Engineer: The starting design is an 89-residue minibinder against a cupin domain-containing protein from Aneurinibacillus.

The target, possibly one domain of that protein: MQVVKLKNLIEEKQIARAKVLSFDKGDIVNLQVKTGEKIARHQTPCDAVVTVVSGEVLFSAGEEAVRLTPGMLIHLKPHEDHELLAIEDASLLVMKIGENRNCGHHG

The starting design: GPYSSEEILIRQGKEIAEEHGFEAVIEKELKFFPKLGRWGWVYILKVRVPGSKAIVSLIVKPDRQYLKANKDSPDSEKVFRVLYSLFFI

Predicted starting complex, target first:
Amino acid sequence: MQVVKLKNLIEEKQIARAKVLSFDKGDIVNLQVKTGEKIARHQTPCDAVVTVVSGEVLFSAGEEAVRLTPGMLIHLKPHEDHELLAIEDASLLVMKIGENRNCGHHG
Amino acid sequence: GPYSSEEILIRQGKEIAEEHGFEAVIEKELKFFPKLGRWGWVYILKVRVPGSKAIVSLIVKPDRQYLKANKDSPDSEKVFRVLYSLFFI
């Protein structure tokens, strides 16, 4: 059993990432983003699930946009373009699903 | 804050690349983006395994970011794994 307590990473940073769990079939990254900061549209070769721990983001994928708040999850298919904008200071979990090292390959 | 989201990403990319023992250099170019109706920076992080001819570039624009390599090799694959695992959701 692995237990992780998330930390506030954006007291002095505008955007922060920490890999908080890693195992054979996945990685979990804590992404923290201050209000008004963004991550421009991009894609990955892996299935991913994104959930909001605190705050709010505008999450866009393909031609759709959703306001993500705590209690919501979104699934991203491989190669699905996405971007986000923090509406409030946000902490997200990004769960990359599949063979952990294979998510680093380009198509 | 003092840096744009794009500049933050490219700087964090350089730090992680160097932490993994790669060579990394940031370049930037000011370009007009017709879709956005404004000028903006294009940031390029060029990353390689020391001594390798393979270069993986992280390109960060105001509206898109992506990776590309000048050649496919085991070295470029190592760099892709590091950058993909940490930067792309």
């Amino acid at each position: 059993m692995q237990v992780v307590k998330l930390k506030n990473l954006i007291e002095e940073k505008q955007i922060a990432r920490a890999k908080v769990l890693s195992f054979d079939k996945g990685d979990i990254v804590n992404l923290q983003v201050k209000t008004g900061e963004k991550i421009a549209r991009h894609q990955t070769p892996c299935d991913a699930v994104v959930t909001v721990v605190s705050g709010e983001v505008l999450f866009s994928a393909g031609e759709e946009a959703v306001r993500l708040t705590p209690g919501m999850l979104i699934h991203l298919k491989p190669h699905e373009d996405h971007e986000l904008l923090a509406i409030e200071d946000a902490s997200l979990l990004v769960m990359k699903i599949g063979e952990n090292r294979n998510c680093g390959h380009h198509g | 804050g003092p840096y744009s989201s794009e500049e933050i990403l490219i700087r964090q990319g350089k730090e992680i690349a160097e932490e993994h023992g790669f060579e990394a250099v940031i370049e930037k170019e000011l370009k007009f983006f017709p879709k956005l109706g404004r000028w903006g920076w294009v940031y390029i992080l060029k990353v390689r395994v020391p001594g390798s001819k393979a270069i993986v570039s992280l390109i960060v624009k105001p509206d898109r970011q992506y990776l590309k390599a000048n050649k496919d090799s085991p070295d470029s694959e190592k760099v892709f794994r590091v950058l993909y695992s940490l930067f792309f959701i």

How does it sit?

Analyst: Every structure and binding effect here is computed, not measured. The binder's first helix lies against target Gln14, Ile15, Arg17, Glu37 and Lys38, while its fourth strand pairs with the backbone of target Arg41. Its second helix meets the target's C-terminal loop, and its last residue, Ile89, nestles among target Leu31, His82 and Val94.

Engineer: Does Gln65Asn in the binder improve complementarity at the interface?

Analyst: No, predicted binding is about unchanged, so the starting design stays. The shorter side chain, on the fourth strand, stops touching target Ala40 and His42. The backbone hydrogen bond with target Arg41 survives, which may be why little changes.

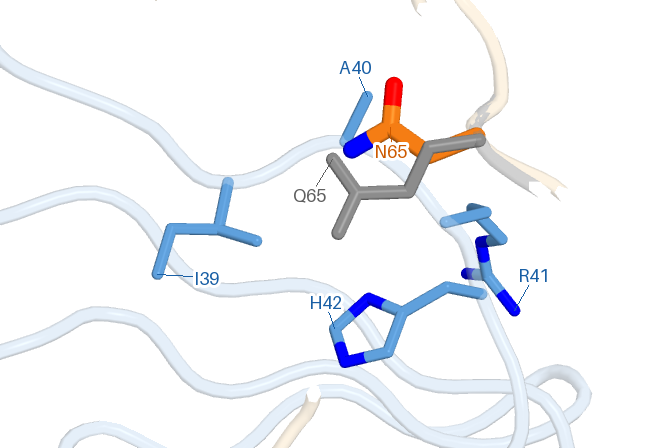
Gln65Asn, with the old side chain gray, the new one orange, and target Ile39, Ala40, Arg41 and His42 blue. The close-ups each come from a single predicted structure, whose polar contacts are dashed; the text goes by what most predictions agree on, which may be fewer bonds.

Engineer: Does Gln65His strengthen binding?

Analyst: Yes, it strengthens predicted binding, making this mutant the best design so far. Histidine keeps the backbone bond to target Arg41 and rests against His42, though it leaves Ala40. Among other shifts, binder Asp63 gains a backbone bond with Arg41 and binder Glu6 loses its salt bridge to target Lys38. Better strand pairing may explain the gain.

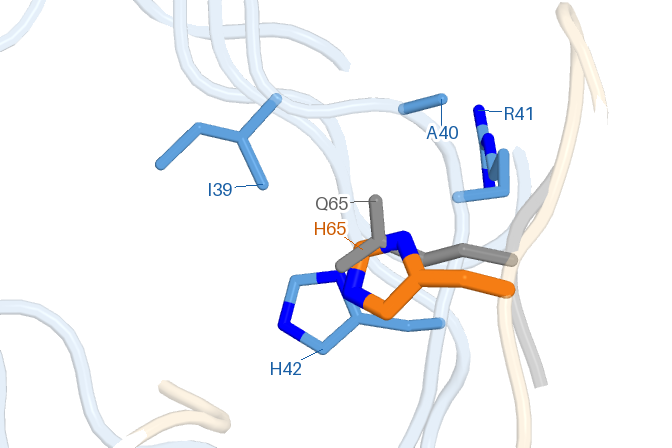
Gln65His beside target Ile39, Ala40, Arg41 and His42.

Engineer: What is the expected affinity change for Gln12Glu?

Analyst: A large decrease, with no reliable placement of the binder. Gln12, in the first helix, hydrogen-bonds to target Arg17 and the backbone of target Ile15. Glutamate might seem to suit arginine, but it lacks the amide's hydrogen bond donor, which the backbone contact probably needs.

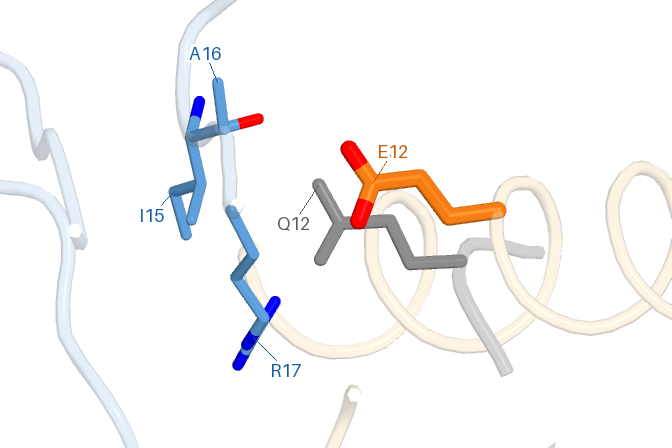
Gln12Glu beside target Ile15, Ala16 and Arg17.

Engineer: Is Gly1Leu/Ser5Trp worth synthesizing if I want tighter binding?

Analyst: No, it is predicted to bind far worse, and how it docks becomes uncertain. Gly1's backbone bonds to target Glu37, and Ser5 in the first helix sits against target Lys38. Bulkier residues may crowd this patch, but neither edit can be blamed alone.

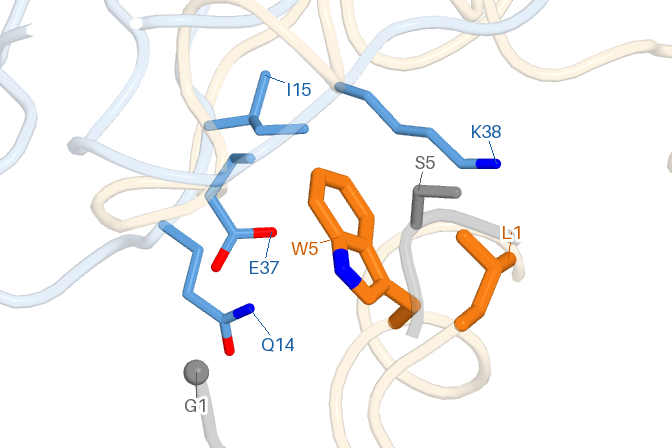
Gly1Leu/Ser5Trp laid onto the earlier design's pose, near target Gln14, Ile15, Glu37 and Lys38.

Engineer: Does Ile16Arg improve the fit to the target?

Analyst: No, modelled binding worsens sharply, leaving no convincing complex. Ile16, in the first helix, only grazes target Arg17. Placing another positive charge there plausibly causes repulsion.

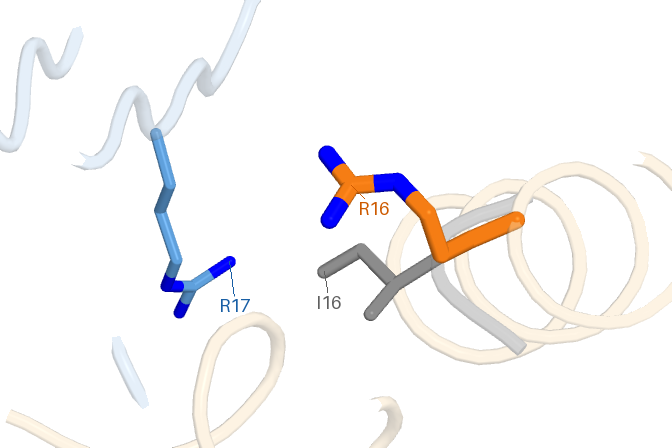
Ile16Arg beside target Arg17.

Engineer: Does Gln12Arg make the binder hold more tightly?

Analyst: No, predicted binding gets much weaker, and the binder has no dependable position. Glutamine's hydrogen bonds to target Ile15 and Arg17 are traded for a long cation beside Arg17. Since both charges fare badly, the site seems to prefer a neutral amide.

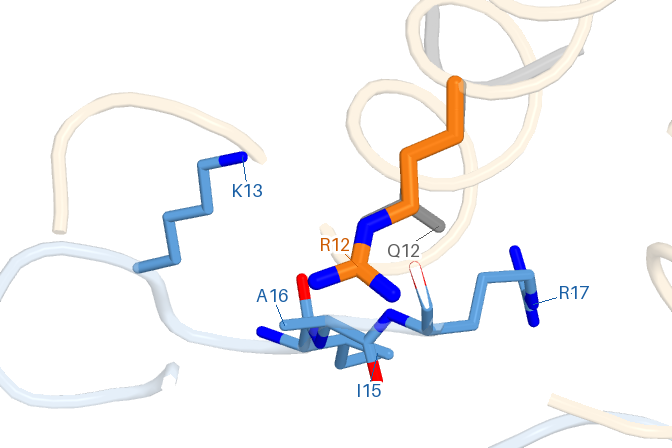
Gln12Arg laid onto the earlier design's pose, near target Lys13, Ile15, Ala16 and Arg17.

Engineer: What affinity change should I expect from Tyr3Thr?

Analyst: A large predicted decrease, with the docking left unresolved. Tyr3, in the opening loop, bonds to target Gln14 through its backbone. Threonine could do that too, so the contact doesn't explain the loss.

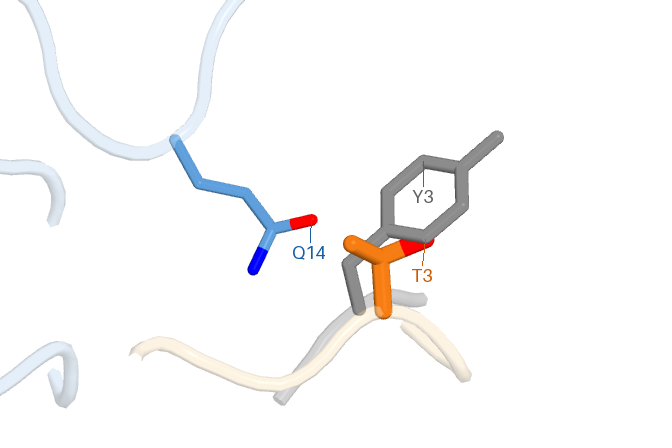
Tyr3Thr laid onto the earlier design's pose, near target Gln14.

Engineer: Is Arg64Phe worth making for tighter binding?

Analyst: No, it is expected to bind far worse, and no trustworthy arrangement emerges. Arg64, on the fourth strand, lies against target Arg41 and forms a salt bridge with target Asp81. Phenylalanine could stack on an arginine but cannot supply that bridge, which is probably the cost.

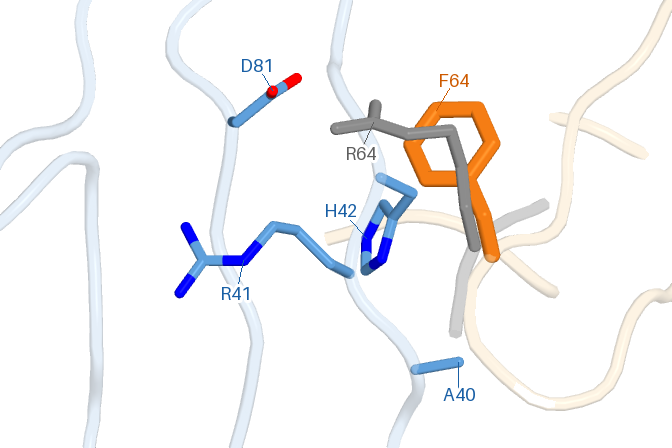
Arg64Phe beside target Ala40, Arg41, His42 and Asp81.

Engineer: Does Arg64Pro improve complementarity?

Analyst: No, computed binding worsens greatly, and the binder's placement is again doubtful. Proline removes the charge that pairs with target Asp81 and, lacking a backbone NH, may also distort the strand.

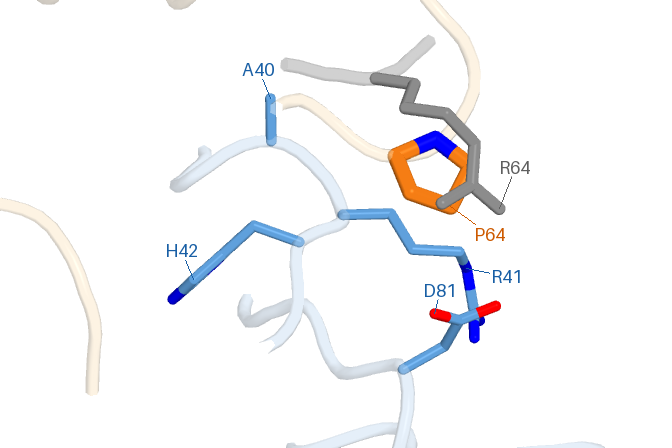
Arg64Pro beside target Ala40, Arg41, His42 and Asp81.

Engineer: Does Tyr3Phe strengthen binding?

Analyst: No, predicted binding gets weaker. The backbone bond to target Gln14 remains, but other contacts shift: binder Pro2 leaves Gln14 and binder Phe87 loses its bond to target Arg17, although Glu6 regains its salt bridge. The loss is milder than with threonine, suggesting that both ring and hydroxyl matter.

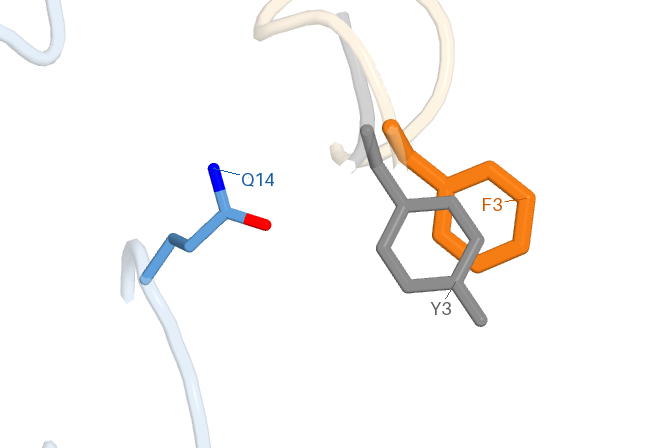
Tyr3Phe beside target Gln14.

Engineer: What is the expected affinity change for Arg64Trp?

Analyst: A steep decrease, without a credible binding mode. Tryptophan offers a broad surface for target Arg41 but no charge for target Asp81. All three replacements remove that charge, which points to the salt bridge.

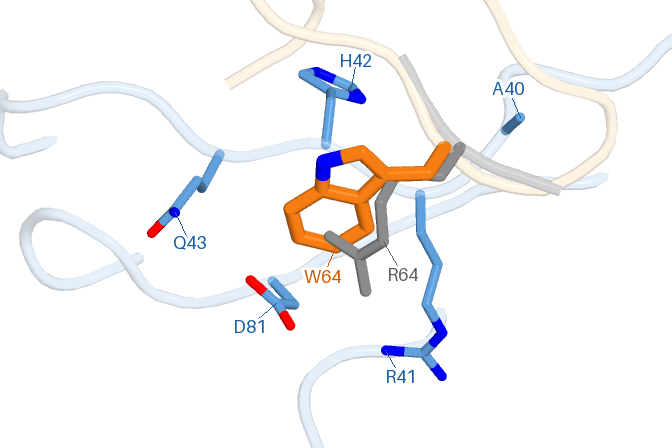
Arg64Trp beside target Arg41, His42, Gln43 and Asp81.

Engineer: Is Arg81His worth synthesizing?

Analyst: Yes, likely worth it: predicted binding is far stronger, and this becomes the best design so far. Binder Arg81, in the second helix, presses against target Arg101, positive against positive. The mostly neutral histidine still touches Arg101, bonds to its backbone and reaches target Asn102, so relieved repulsion is a likely reason. Elsewhere, binder Leu9 gains contact with target Ile15 and Ile39, while binder Asp63 loses its backbone bond and His65 leaves target His42.

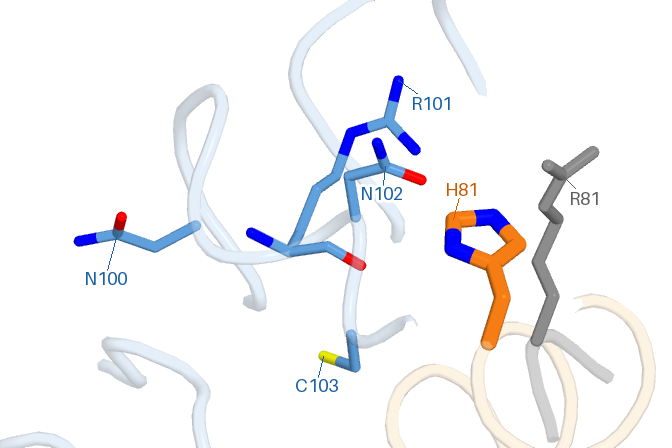
Arg81His beside target Asn100, Arg101, Asn102 and Cys103.

Engineer: Does Val60Ile/His65Met improve the fit at the interface?

Analyst: Yes, modelled binding improves, and both edits carry forward. Position 65 keeps its backbone bond with target Arg41, while the flexible methionine lies against target His42 instead of Ile39 and Ala40. Binder Glu6 recovers its salt bridge to target Lys38. Position 60, on the third strand, has no lasting target contact either way, but the two edits' contributions cannot be separated.

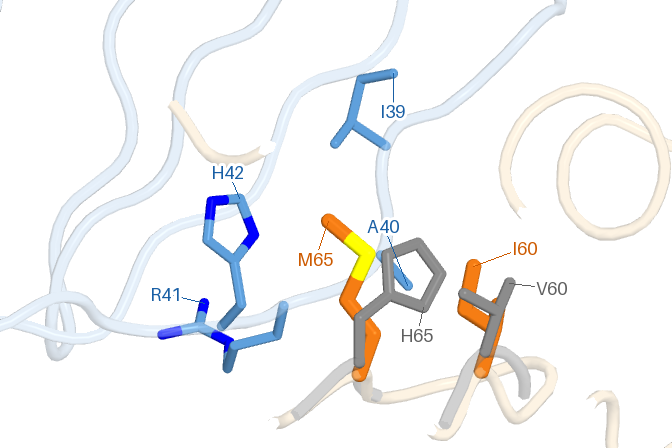
Val60Ile/His65Met with target Ile39, Ala40, Arg41 and His42.

Engineer: Does Glu6Leu tighten binding?

Analyst: No, predicted binding weakens. This first-helix position loses its salt bridge with target Lys38, and leucine finds no stable partner. Binder Ser5 and Pro62 also lose contacts with Lys38, so the bridge may steady the whole patch.

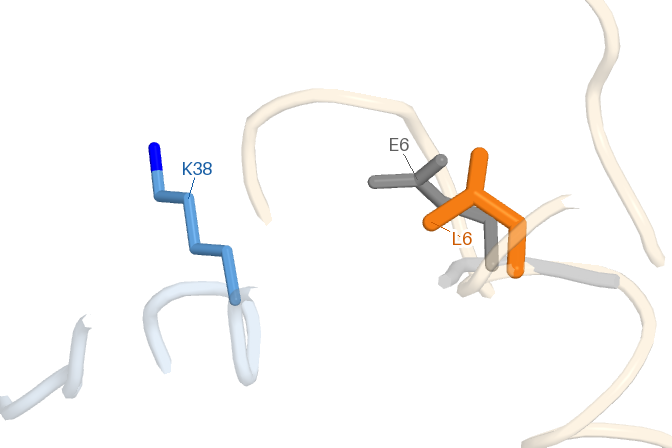
Glu6Leu beside target Lys38.

Engineer: How is affinity expected to change with Glu6Lys/Pro62Glu?

Analyst: It is predicted to decrease. Target Lys38 loses both the salt bridge from Glu6 and the backbone bond from loop residue Pro62, and neither replacement engages the target consistently. Lys6 may repel Lys38, though either edit could be responsible.

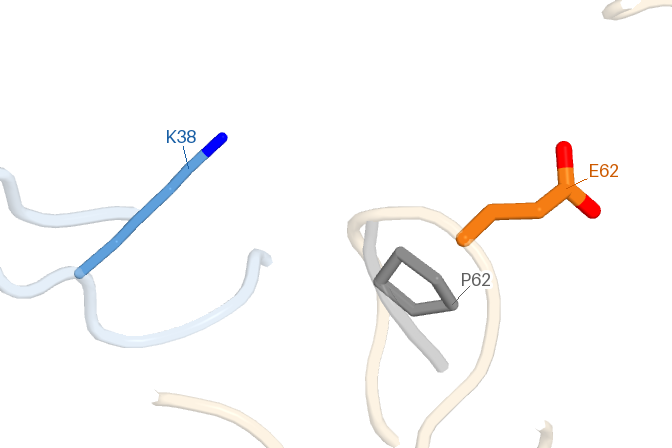
The Pro62Glu edit beside target Lys38.

Engineer: Is Leu9Ile worth making if my goal is tighter binding?

Analyst: No, it is predicted to bind far worse. Leu9, in the first helix, spans target Ile15 and Ile39, whereas isoleucine reaches only Ile15. The bonds from binder Tyr3 to target Gln14 and binder Ser85 to target Asp27 also disappear. Branching nearer the backbone probably spoils the fit despite similar hydrophobicity.

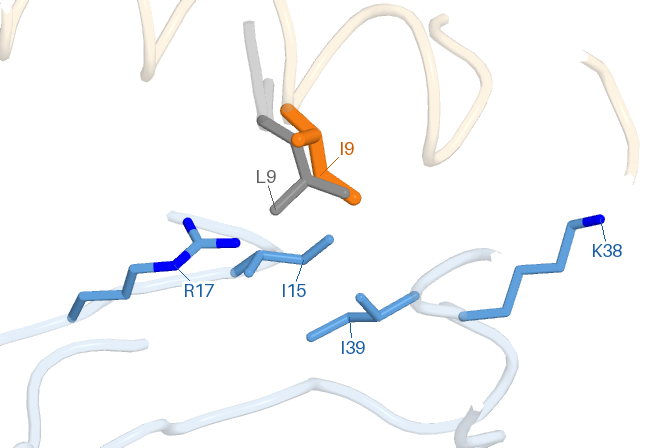
Leu9Ile beside target Ile15, Arg17, Lys38 and Ile39.

Engineer: Which design is best overall?

Analyst: The one carrying Val60Ile/Gln65Met/Arg81His. It is predicted to bind far better than the start, with a confidently modelled interface.

Its sequence: GPYSSEEILIRQGKEIAEEHGFEAVIEKELKFFPKLGRWGWVYILKVRVPGSKAIVSLIIKPDRMYLKANKDSPDSEKVFHVLYSLFFI

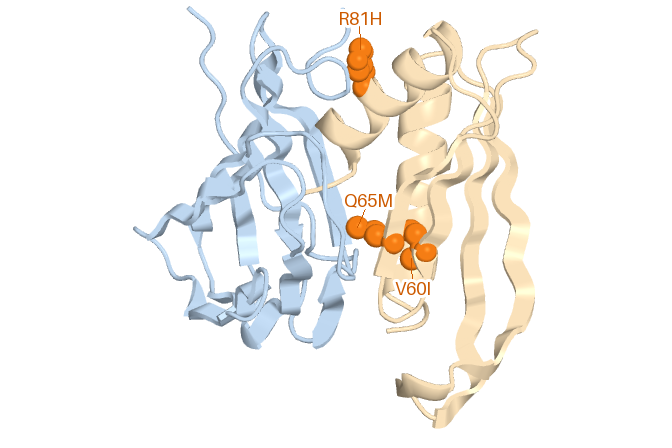
The final complex, with the target pale blue, the binder pale orange and the Val60Ile/Gln65Met/Arg81His side chains as orange spheres.

Engineer: What does this target want from a binder?

Analyst: On the binder's first helix, the predictions favor an acid at 6 for target Lys38, leucine at 9 across target Ile15 and Ile39, and glutamine at 12 for target Ile15 and Arg17, with tyrosine at 3 in the preceding loop. On the fourth strand, they favor arginine at 64 for target Asp81 and backbone pairing with target Arg41 at 65, where methionine does well alongside Ile60.

At binder position 81 they prefer histidine to arginine, though in the final model it touches target His106, while binder Glu77 pairs with target Arg101. Binder residues 84 to 89 supply backbone bonds to target Arg17, His42 and Lys96 and bury Ile89 in a largely hydrophobic pocket, but no edit tests them.

The predictions argue against new positive charge near target Arg17, either charge at 12, enlarging 1 and 5 together, and removing the salt bridges at 6 or 64. Even conservative swaps at 3 and 9 cost predicted binding.